# Fitting an antibody to a KTSC domain

A surface that mixes exposed hydrophobic side chains with charged ones poses a double problem: a binder must cover the greasy patches while giving partners to the polar groups it takes away from water. The helices and loops of this site, on a KTSC domain-containing protein from the Bacteroidota/Chlorobiota group, presented such a mixture.

Target sequence: MEHYLNKSGNSPITRFLIEDEKVTVWYNDDTSYSYSYPRAGQPIVDKIKELAVLGEGLATFISQQAKFLYDHKIDKPGT

Starting antibody Fv: VH: EVTLKESGPALVKPTQTLTLTCTFSGFGLSISDIDVGWIRQPPGKALEWLANIYIHDEKAYNPSLKNRLTISKDTSKNQVVLTMTNMDPVDTATYYCARLQGGTFIVWGQGTMVTVSS VL: DIQMTQSPSSLSASVGDRVTITCLASEDIDKFVAWYQQKPGKAPKLLIYAASYLQSGVPSRFSGSGSGTDYTLTISSLQPEDFATYYCQQYWSLLATFGGGTKVEIK

A model of the two together, with the target as the first chain:
Amino acid sequence: MEHYLNKSGNSPITRFLIEDEKVTVWYNDDTSYSYSYPRAGQPIVDKIKELAVLGEGLATFISQQAKFLYDHKIDKPGT
Amino acid sequence: EVTLKESGPALVKPTQTLTLTCTFSGFGLSISDIDVGWIRQPPGKALEWLANIYIHDEKAYNPSLKNRLTISKDTSKNQVVLTMTNMDPVDTATYYCARLQGGTFIVWGQGTMVTVSS
Amino acid sequence: DIQMTQSPSSLSASVGDRVTITCLASEDIDKFVAWYQQKPGKAPKLLIYAASYLQSGVPSRFSGSGSGTDYTLTISSLQPEDFATYYCQQYWSLLATFGGGTKVEIK
């Protein structure tokens, strides 16, 4: 689990956890959302990982491109 | 194997409401586990996105049709339902449902042709 | 809305030809483009996602490239089963939009 740098100072995101095929993002109200390859696809998940590490632009990207693509925080078997 | 199949009327009169059903079948998954979209295609013309429903019951609609469209799930029947009000001859098209993953439509039904005519 | 302008609208080609189809987005879409193949009377089939990633089960003669606003689908050696209509789709926005299609015909 890693601290989000929040370079803009205006992001509600506080922490993230990067796993092989998944990333979890925590907000300042202690809610969290996970994004995985099976649900959101690798390009979206990898972009979330990139922006999480960068510390800038993550909340905007999620709201514009990944808004509804989070998991139930339960990994489902692939088809 | 994962499949989707559209069903609904082949003929609708102008001003009537169209109701389309997308039935999901797939080992190990239910409609509650997948995101589903609807896309239509007028004869000889391009694809047009209509609406999506996501696993947490969030919805997105084509802005030009938003006031006419309603998408919902019926998990007891393993179905997604699309309703489109005030049908017009320009709405004549093949209607597809498709499984959505990360913004792309990875599995499509075979489509159902809907003709809107007096 | 993000508009996708696809060209050409149609082309004629022979088996073995290299075919290139282009799609121009009205704004930078950061490679969030998919390509679909549709044969007459059939549903579309996903070929390429994220501009250049080959969908599972799609032959390697299909490839995609591009960045920013300009994207291409290439078929390196056209086969008889590749005569179809091809569509691009942006998914940079939750509000998906498709290109107008390119019909590839046998000659």

H: and L: mark the antibody's heavy and light chains, each numbered sequentially, and unprefixed residues belong to the target. Every structure and every effect on binding came from a model's prediction of the interface, not from measurement.

At the start, the heavy chain met P38, R39 and the stretch from F68 to D71, while the light chain covered the helical surface around P43, K47, F61 and Q65 and reached K67 and F68. Each trial applied script-chosen replacements to the incumbent, the best design so far.

## Trial 1

L:D30→Y replaced an aspartate that formed a salt bridge with K47, and L:L94→F enlarged a leucine resting on K67 and F68. Predicted affinity decreased sharply, and the starting design stayed. The model could not place the variant reliably. Losing the charge pair was a plausible cause, though the added bulk may also have mattered.

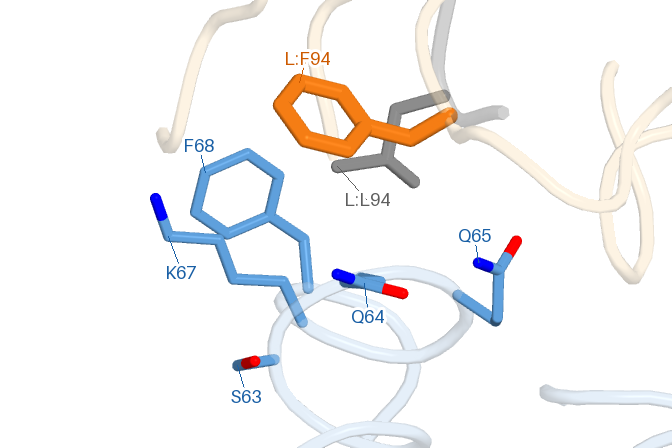
L:L94→F is shown near Q65, K67 and F68, with the old side chain gray, the new one orange and target residues blue. Here and below, any dashes link polar atoms that lie close in one sampled model; some don't hold up in repeat predictions, and the text doesn't count them.

## Trial 2

In CDR-H2, H:Y54→L replaced a ring lying against F68 and L69, and H:I55→L reshaped a side chain touching R39. The pair came out far behind in the prediction and was dropped. No dependable binding geometry emerged, but leucine may have been a poor substitute for tyrosine's broad, flat face.

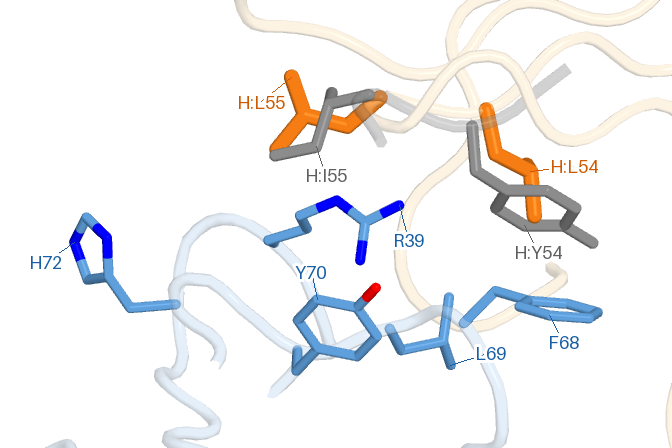
H:Y54→L and H:I55→L are shown with R39, F68, L69 and Y70.

## Trial 3

H:G103→L added a side chain at a CDR-H3 position with no stable target contact, and L:S93→T altered a CDR-L3 residue that grazed Q64. Computed binding went up, and this variant became the incumbent.

H:L103 nestled against Q65 and L69, whereas L:T93 only brushed Q64 and Q65. H:Q101 also gained a hydrogen bond to the Y37 backbone and contact with G41, and L:F32 reached K47. The leucine probably filled unused space, although its contribution was not separated from the threonine's.

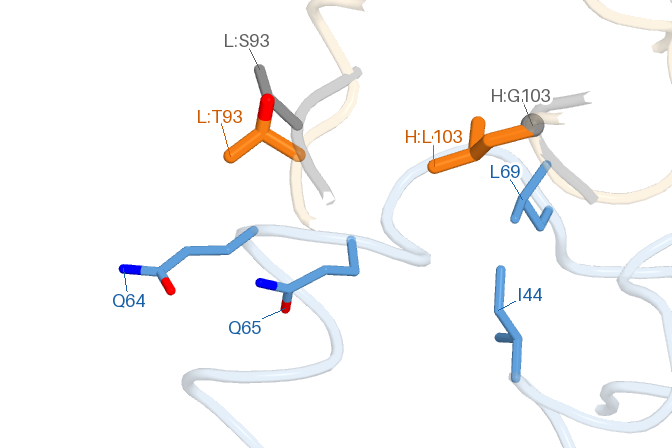
H:G103→L and L:S93→T are shown with I44, Q64, Q65 and L69.

## Trial 4

H:Y54→L again removed the ring beside F68 and L69, while H:L103→I shifted the branch point of the side chain against Q65 and L69. By the model, the variant was much less likely to bind, so the incumbent held. Its placement was uncertain. The replacement shared with trial 2 cast suspicion on losing the tyrosine, without clearing the isoleucine.

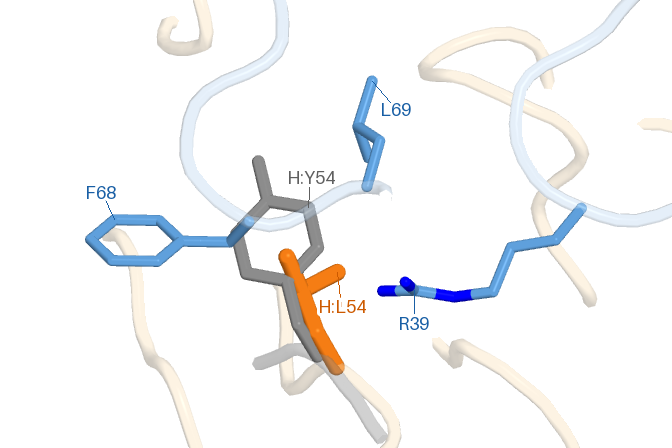
H:Y54→L is shown beside R39, F68 and L69.

## Trial 5

In CDR-H3, H:Q101→H replaced a glutamine that hydrogen-bonded to the Y37 and P38 backbones and touched G41. H:G102→W replaced a glycine whose backbone bonded to that of R39. Together they were predicted to destabilize the complex greatly, and neither was kept.

The histidine merely skimmed P38. The tryptophan bonded to the P38 backbone and covered A40 and G41, but the R39 bond vanished, as did light-chain packing against P43 and K47. The bulk may have displaced a closely fitted loop.

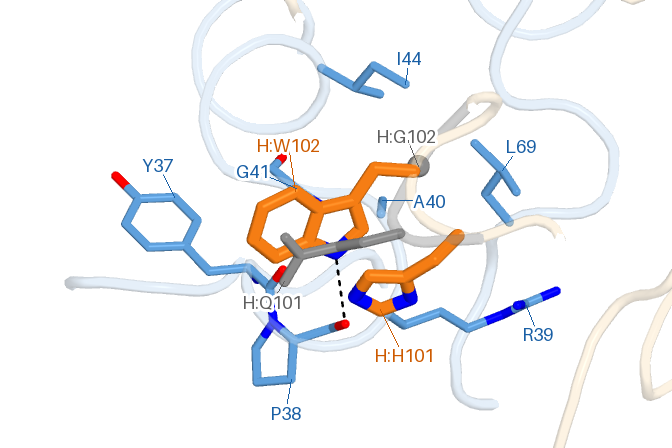
H:Q101→H and H:G102→W are shown along the target segment from Y37 to G41.

## Trial 6

H:Y54→M put a flexible chain where the ring met F68 and L69, and H:L103→T shortened the residue against Q65 and L69. Computed binding went down steeply, leaving the incumbent in place. Methionine retained only F68, and threonine made no lasting contact. Both had let go of L69, suggesting that covering this hydrophobic residue mattered.

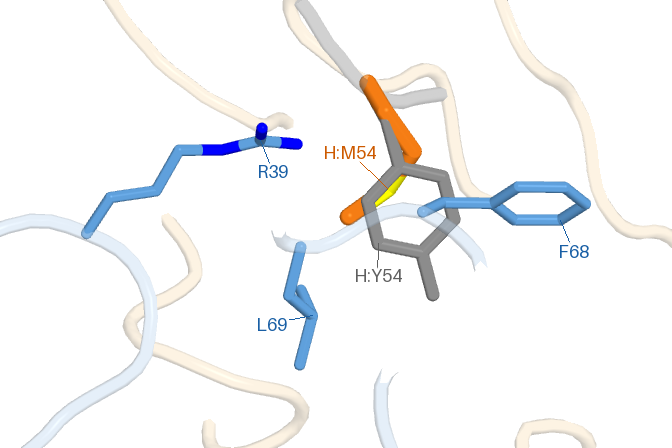
H:Y54→M is shown with R39, F68 and L69.

## Trial 7

H:E58→V removed a CDR-H2 glutamate that touched F68 and hydrogen-bonded to Y70. L:F32→Y added a hydroxyl to the ring among P43, I44, K47 and F61, and L:W92→Y shrank the ring against F61 and Q65. The combination came out far behind in the prediction and was discarded. Without a trustworthy modelled complex, no contact could explain the loss.

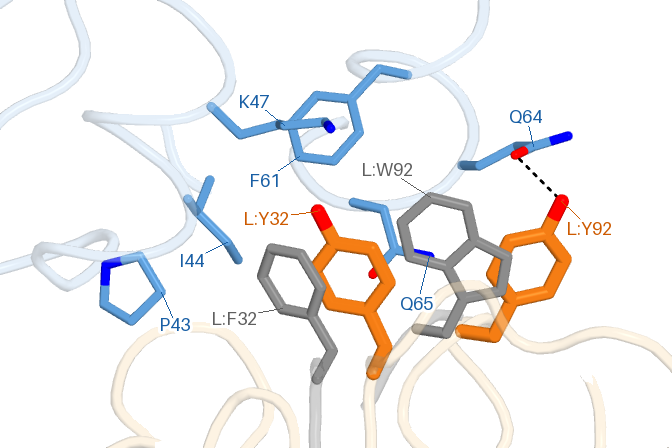
L:F32→Y and L:W92→Y are shown with P43, I44, K47, F61 and Q65.

## Trial 8

H:H56→F replaced a CDR-H2 histidine that hydrogen-bonded to the Y70 and D71 backbones, and L:D30→Y removed the CDR-L1 charge paired with K47. Predicted affinity decreased greatly, and the incumbent remained.

Phenylalanine lay against Y70 and D71 but lacked the ring nitrogens needed for those bonds. L:Y30 found no steady partner, and L:F32 lost K47. Aromatic surface apparently could not compensate for the polar pairings.

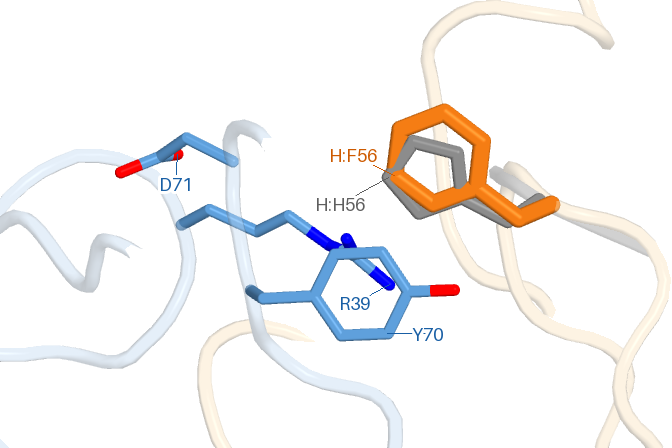
H:H56→F is shown near R39, Y70 and D71.

## Trial 9

H:D35→W replaced the CDR-H1 salt-bridge partner of R39, H:E58→V changed the residue against F68 and Y70, and L:Y49→F trimmed a framework tyrosine touching P43. The model judged the variant far less likely to bind, and it was set aside. It had no well-defined docking position. Exchanging a small acid for a large neutral ring beside arginine was one likely cost.

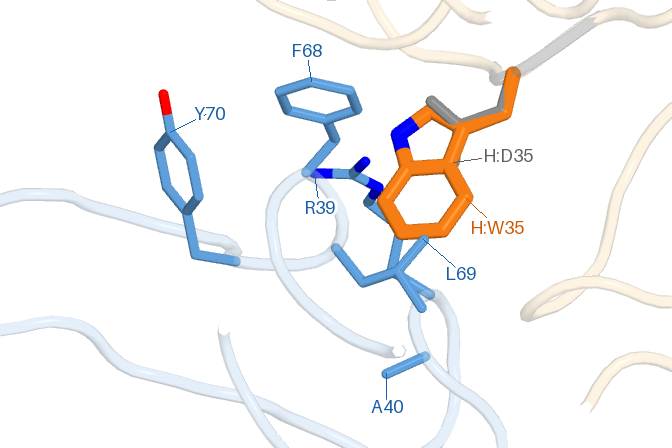
H:D35→W is laid onto the earlier design's pose, near R39, A40, F68 and L69.

## Trial 10

H:I55→M changed the side chain against R39, and H:E58→D shortened the acid contacting F68 and Y70. L:W92→T removed a CDR-L3 tryptophan that covered F61 and Q65 and bonded to Q65 through its backbone. Predicted affinity increased, and all three entered the incumbent.

Methionine stayed against R39, aspartate kept F68 but lost Y70, and threonine hydrogen-bonded to Q65 without covering F61. These contacts did not readily explain the gain, though smaller or more flexible side chains may have eased the fit.

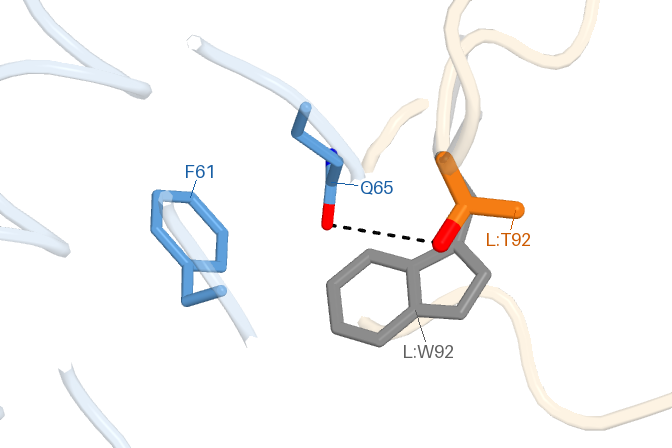
L:W92→T is shown beside F61 and Q65.

## Trial 11

H:Q101→H revisited the glutamine at Y37, P38 and G41. L:L94→Q replaced a leucine that touched K67 and F68 and by now shared a backbone hydrogen bond with Q64. Computed binding went down, and neither was carried forward.

Histidine kept the bonds to the Y37 and P38 backbones but lost G41, and neighbouring H:G102 lost its R39 bond. L:Q94 held only F68. Both loops probably sat less snugly.

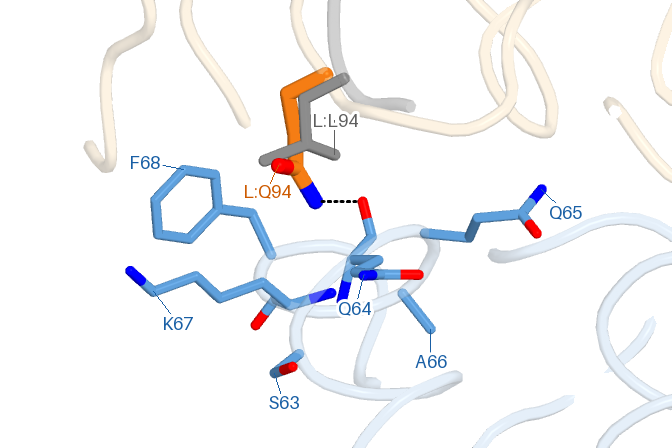
L:L94→Q is shown with Q64, K67 and F68.

## Trial 12

L:A50→W enlarged a CDR-L2 alanine touching P43, and L:L94→F enlarged the leucine at Q64, K67 and F68. The pair was predicted to destabilize the complex, so the incumbent stood. Tryptophan reached P43 and D46, while phenylalanine spread from Q64 to L69 but lost the backbone bond to Q64. The wider contact may have come at the expense of backbone alignment.

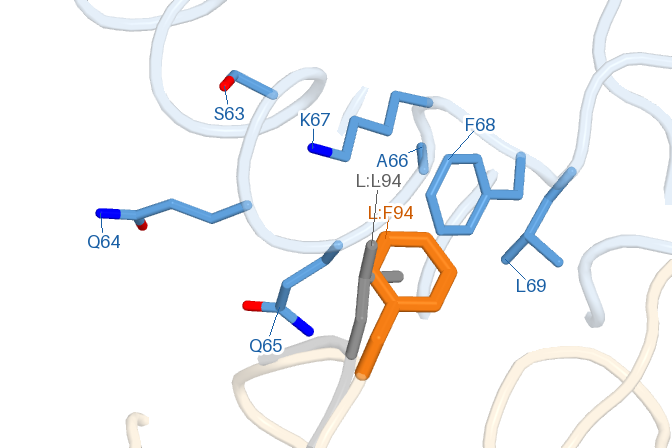
L:L94→F is shown along the target segment from S63 to L69.

## Trial 13

L:Y53→R in CDR-L2 and L:A96→L in CDR-L3 changed residues with no persistent target contact. The variant came out ahead in the prediction and became the incumbent. Arginine lightly touched Q42, P43 and D46, while leucine still did not engage the target. Attraction to the acidic D46 or better packing within the antibody might have helped, but the contacts established neither.

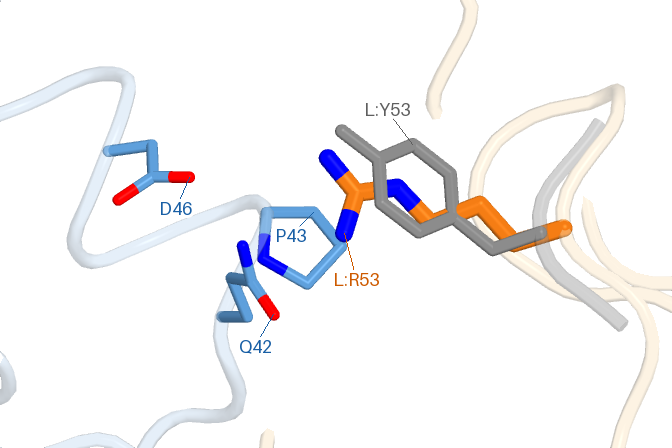
L:Y53→R is shown near Q42, P43 and D46.

## Trial 14

L:F32→M removed the CDR-L1 ring that now spanned P43, I44, K47, F61 and Q65. L:L94→D put a charge where leucine met Q64, Q65, K67 and F68. Predicted affinity decreased sharply, and both were rejected.

Methionine kept only Q65, aspartate traded the leucine's contacts for a salt bridge with K67, and H:L103 lost L69. The new charge pair and an added bond from the L:T92 backbone to Q65 apparently could not repay so much lost packing.

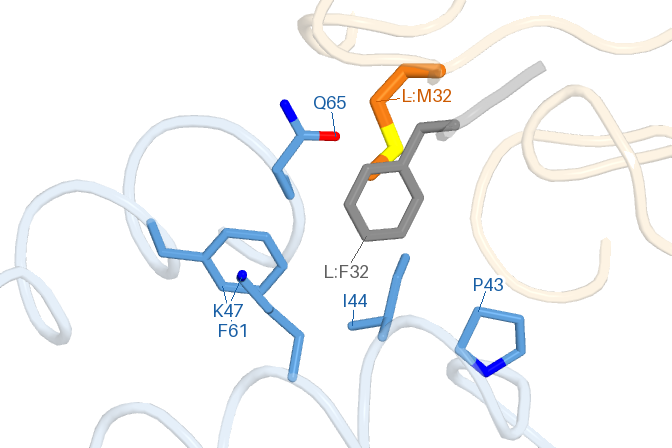
L:F32→M is shown among P43, I44, K47, F61 and Q65.

## Trial 15

H:Y54→V shrank the residue against F68 and L69, H:Q101→W enlarged the one at Y37, P38 and G41, and L:Y49→I replaced a ring on P43. Computed binding went far down, and the incumbent was retained.

Isoleucine still touched P43, but valine lost L69, tryptophan lost the Y37 bond, and H:H56 lost its bond to D71. Valine may have been too short to keep CDR-H2 seated.

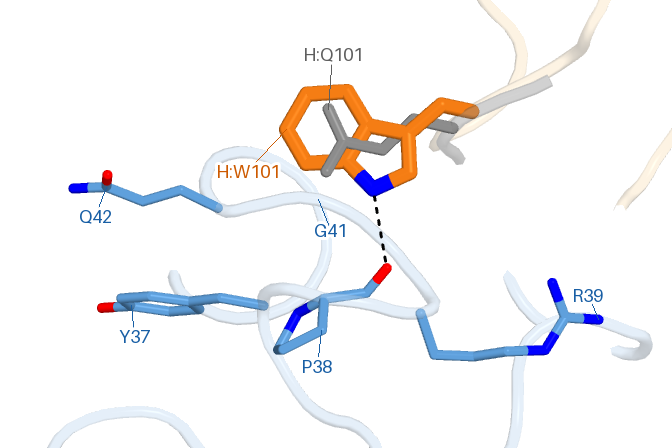
H:Q101→W is shown with Y37, P38, R39 and G41.

## What the predictions favored

The best design came from trial 13 and finished far ahead of the start in the prediction, with a confidently modelled interface. It carried H:I55→M, H:E58→D, H:G103→L, L:Y53→R, L:W92→T, L:S93→T and L:A96→L.

Final sequence: VH: EVTLKESGPALVKPTQTLTLTCTFSGFGLSISDIDVGWIRQPPGKALEWLANIYMHDDKAYNPSLKNRLTISKDTSKNQVVLTMTNMDPVDTATYYCARLQGLTFIVWGQGTMVTVSS VL: DIQMTQSPSSLSASVGDRVTITCLASEDIDKFVAWYQQKPGKAPKLLIYAASRLQSGVPSRFSGSGSGTDYTLTISSLQPEDFATYYCQQYTTLLLTFGGGTKVEIK

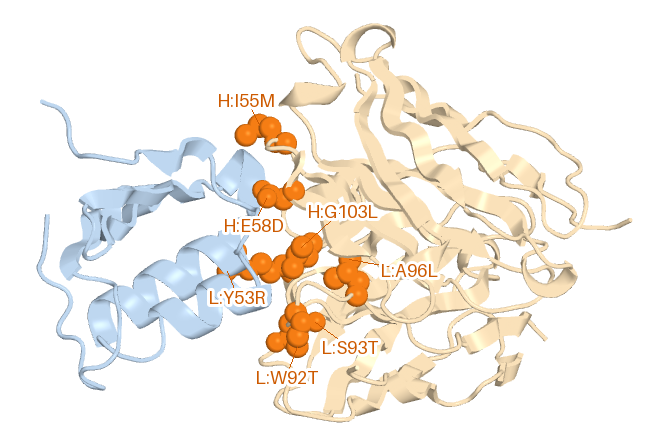
The final complex is shown with the target pale blue, the binder pale orange and side chains that differ from the start as orange spheres.

Because replacements always came in groups, preferences at single positions remained inferences. The predictions favored hydrophobic cover of the right shape: tyrosine at H:54 over F68 and L69, phenylalanine at L:32 among P43, I44 and F61, and leucines at H:103 and L:94. Around these, they favored aspartates at H:35 and L:30 to pair with R39 and K47, and H:H56, H:Q101 and H:G102 to hydrogen-bond with the target's backbone. There was room for methionine at H:55, a shorter acid at H:58, threonine at L:92 and arginine at L:53 on the rim.

The predictions disfavored removing the H:Y54 ring, trading the anchoring aspartates for aromatics, crowding H:101 and H:102, and making L:94 polar or aromatic. They favored filling vacant space while leaving the salt bridges and the bonds to the target's backbone intact.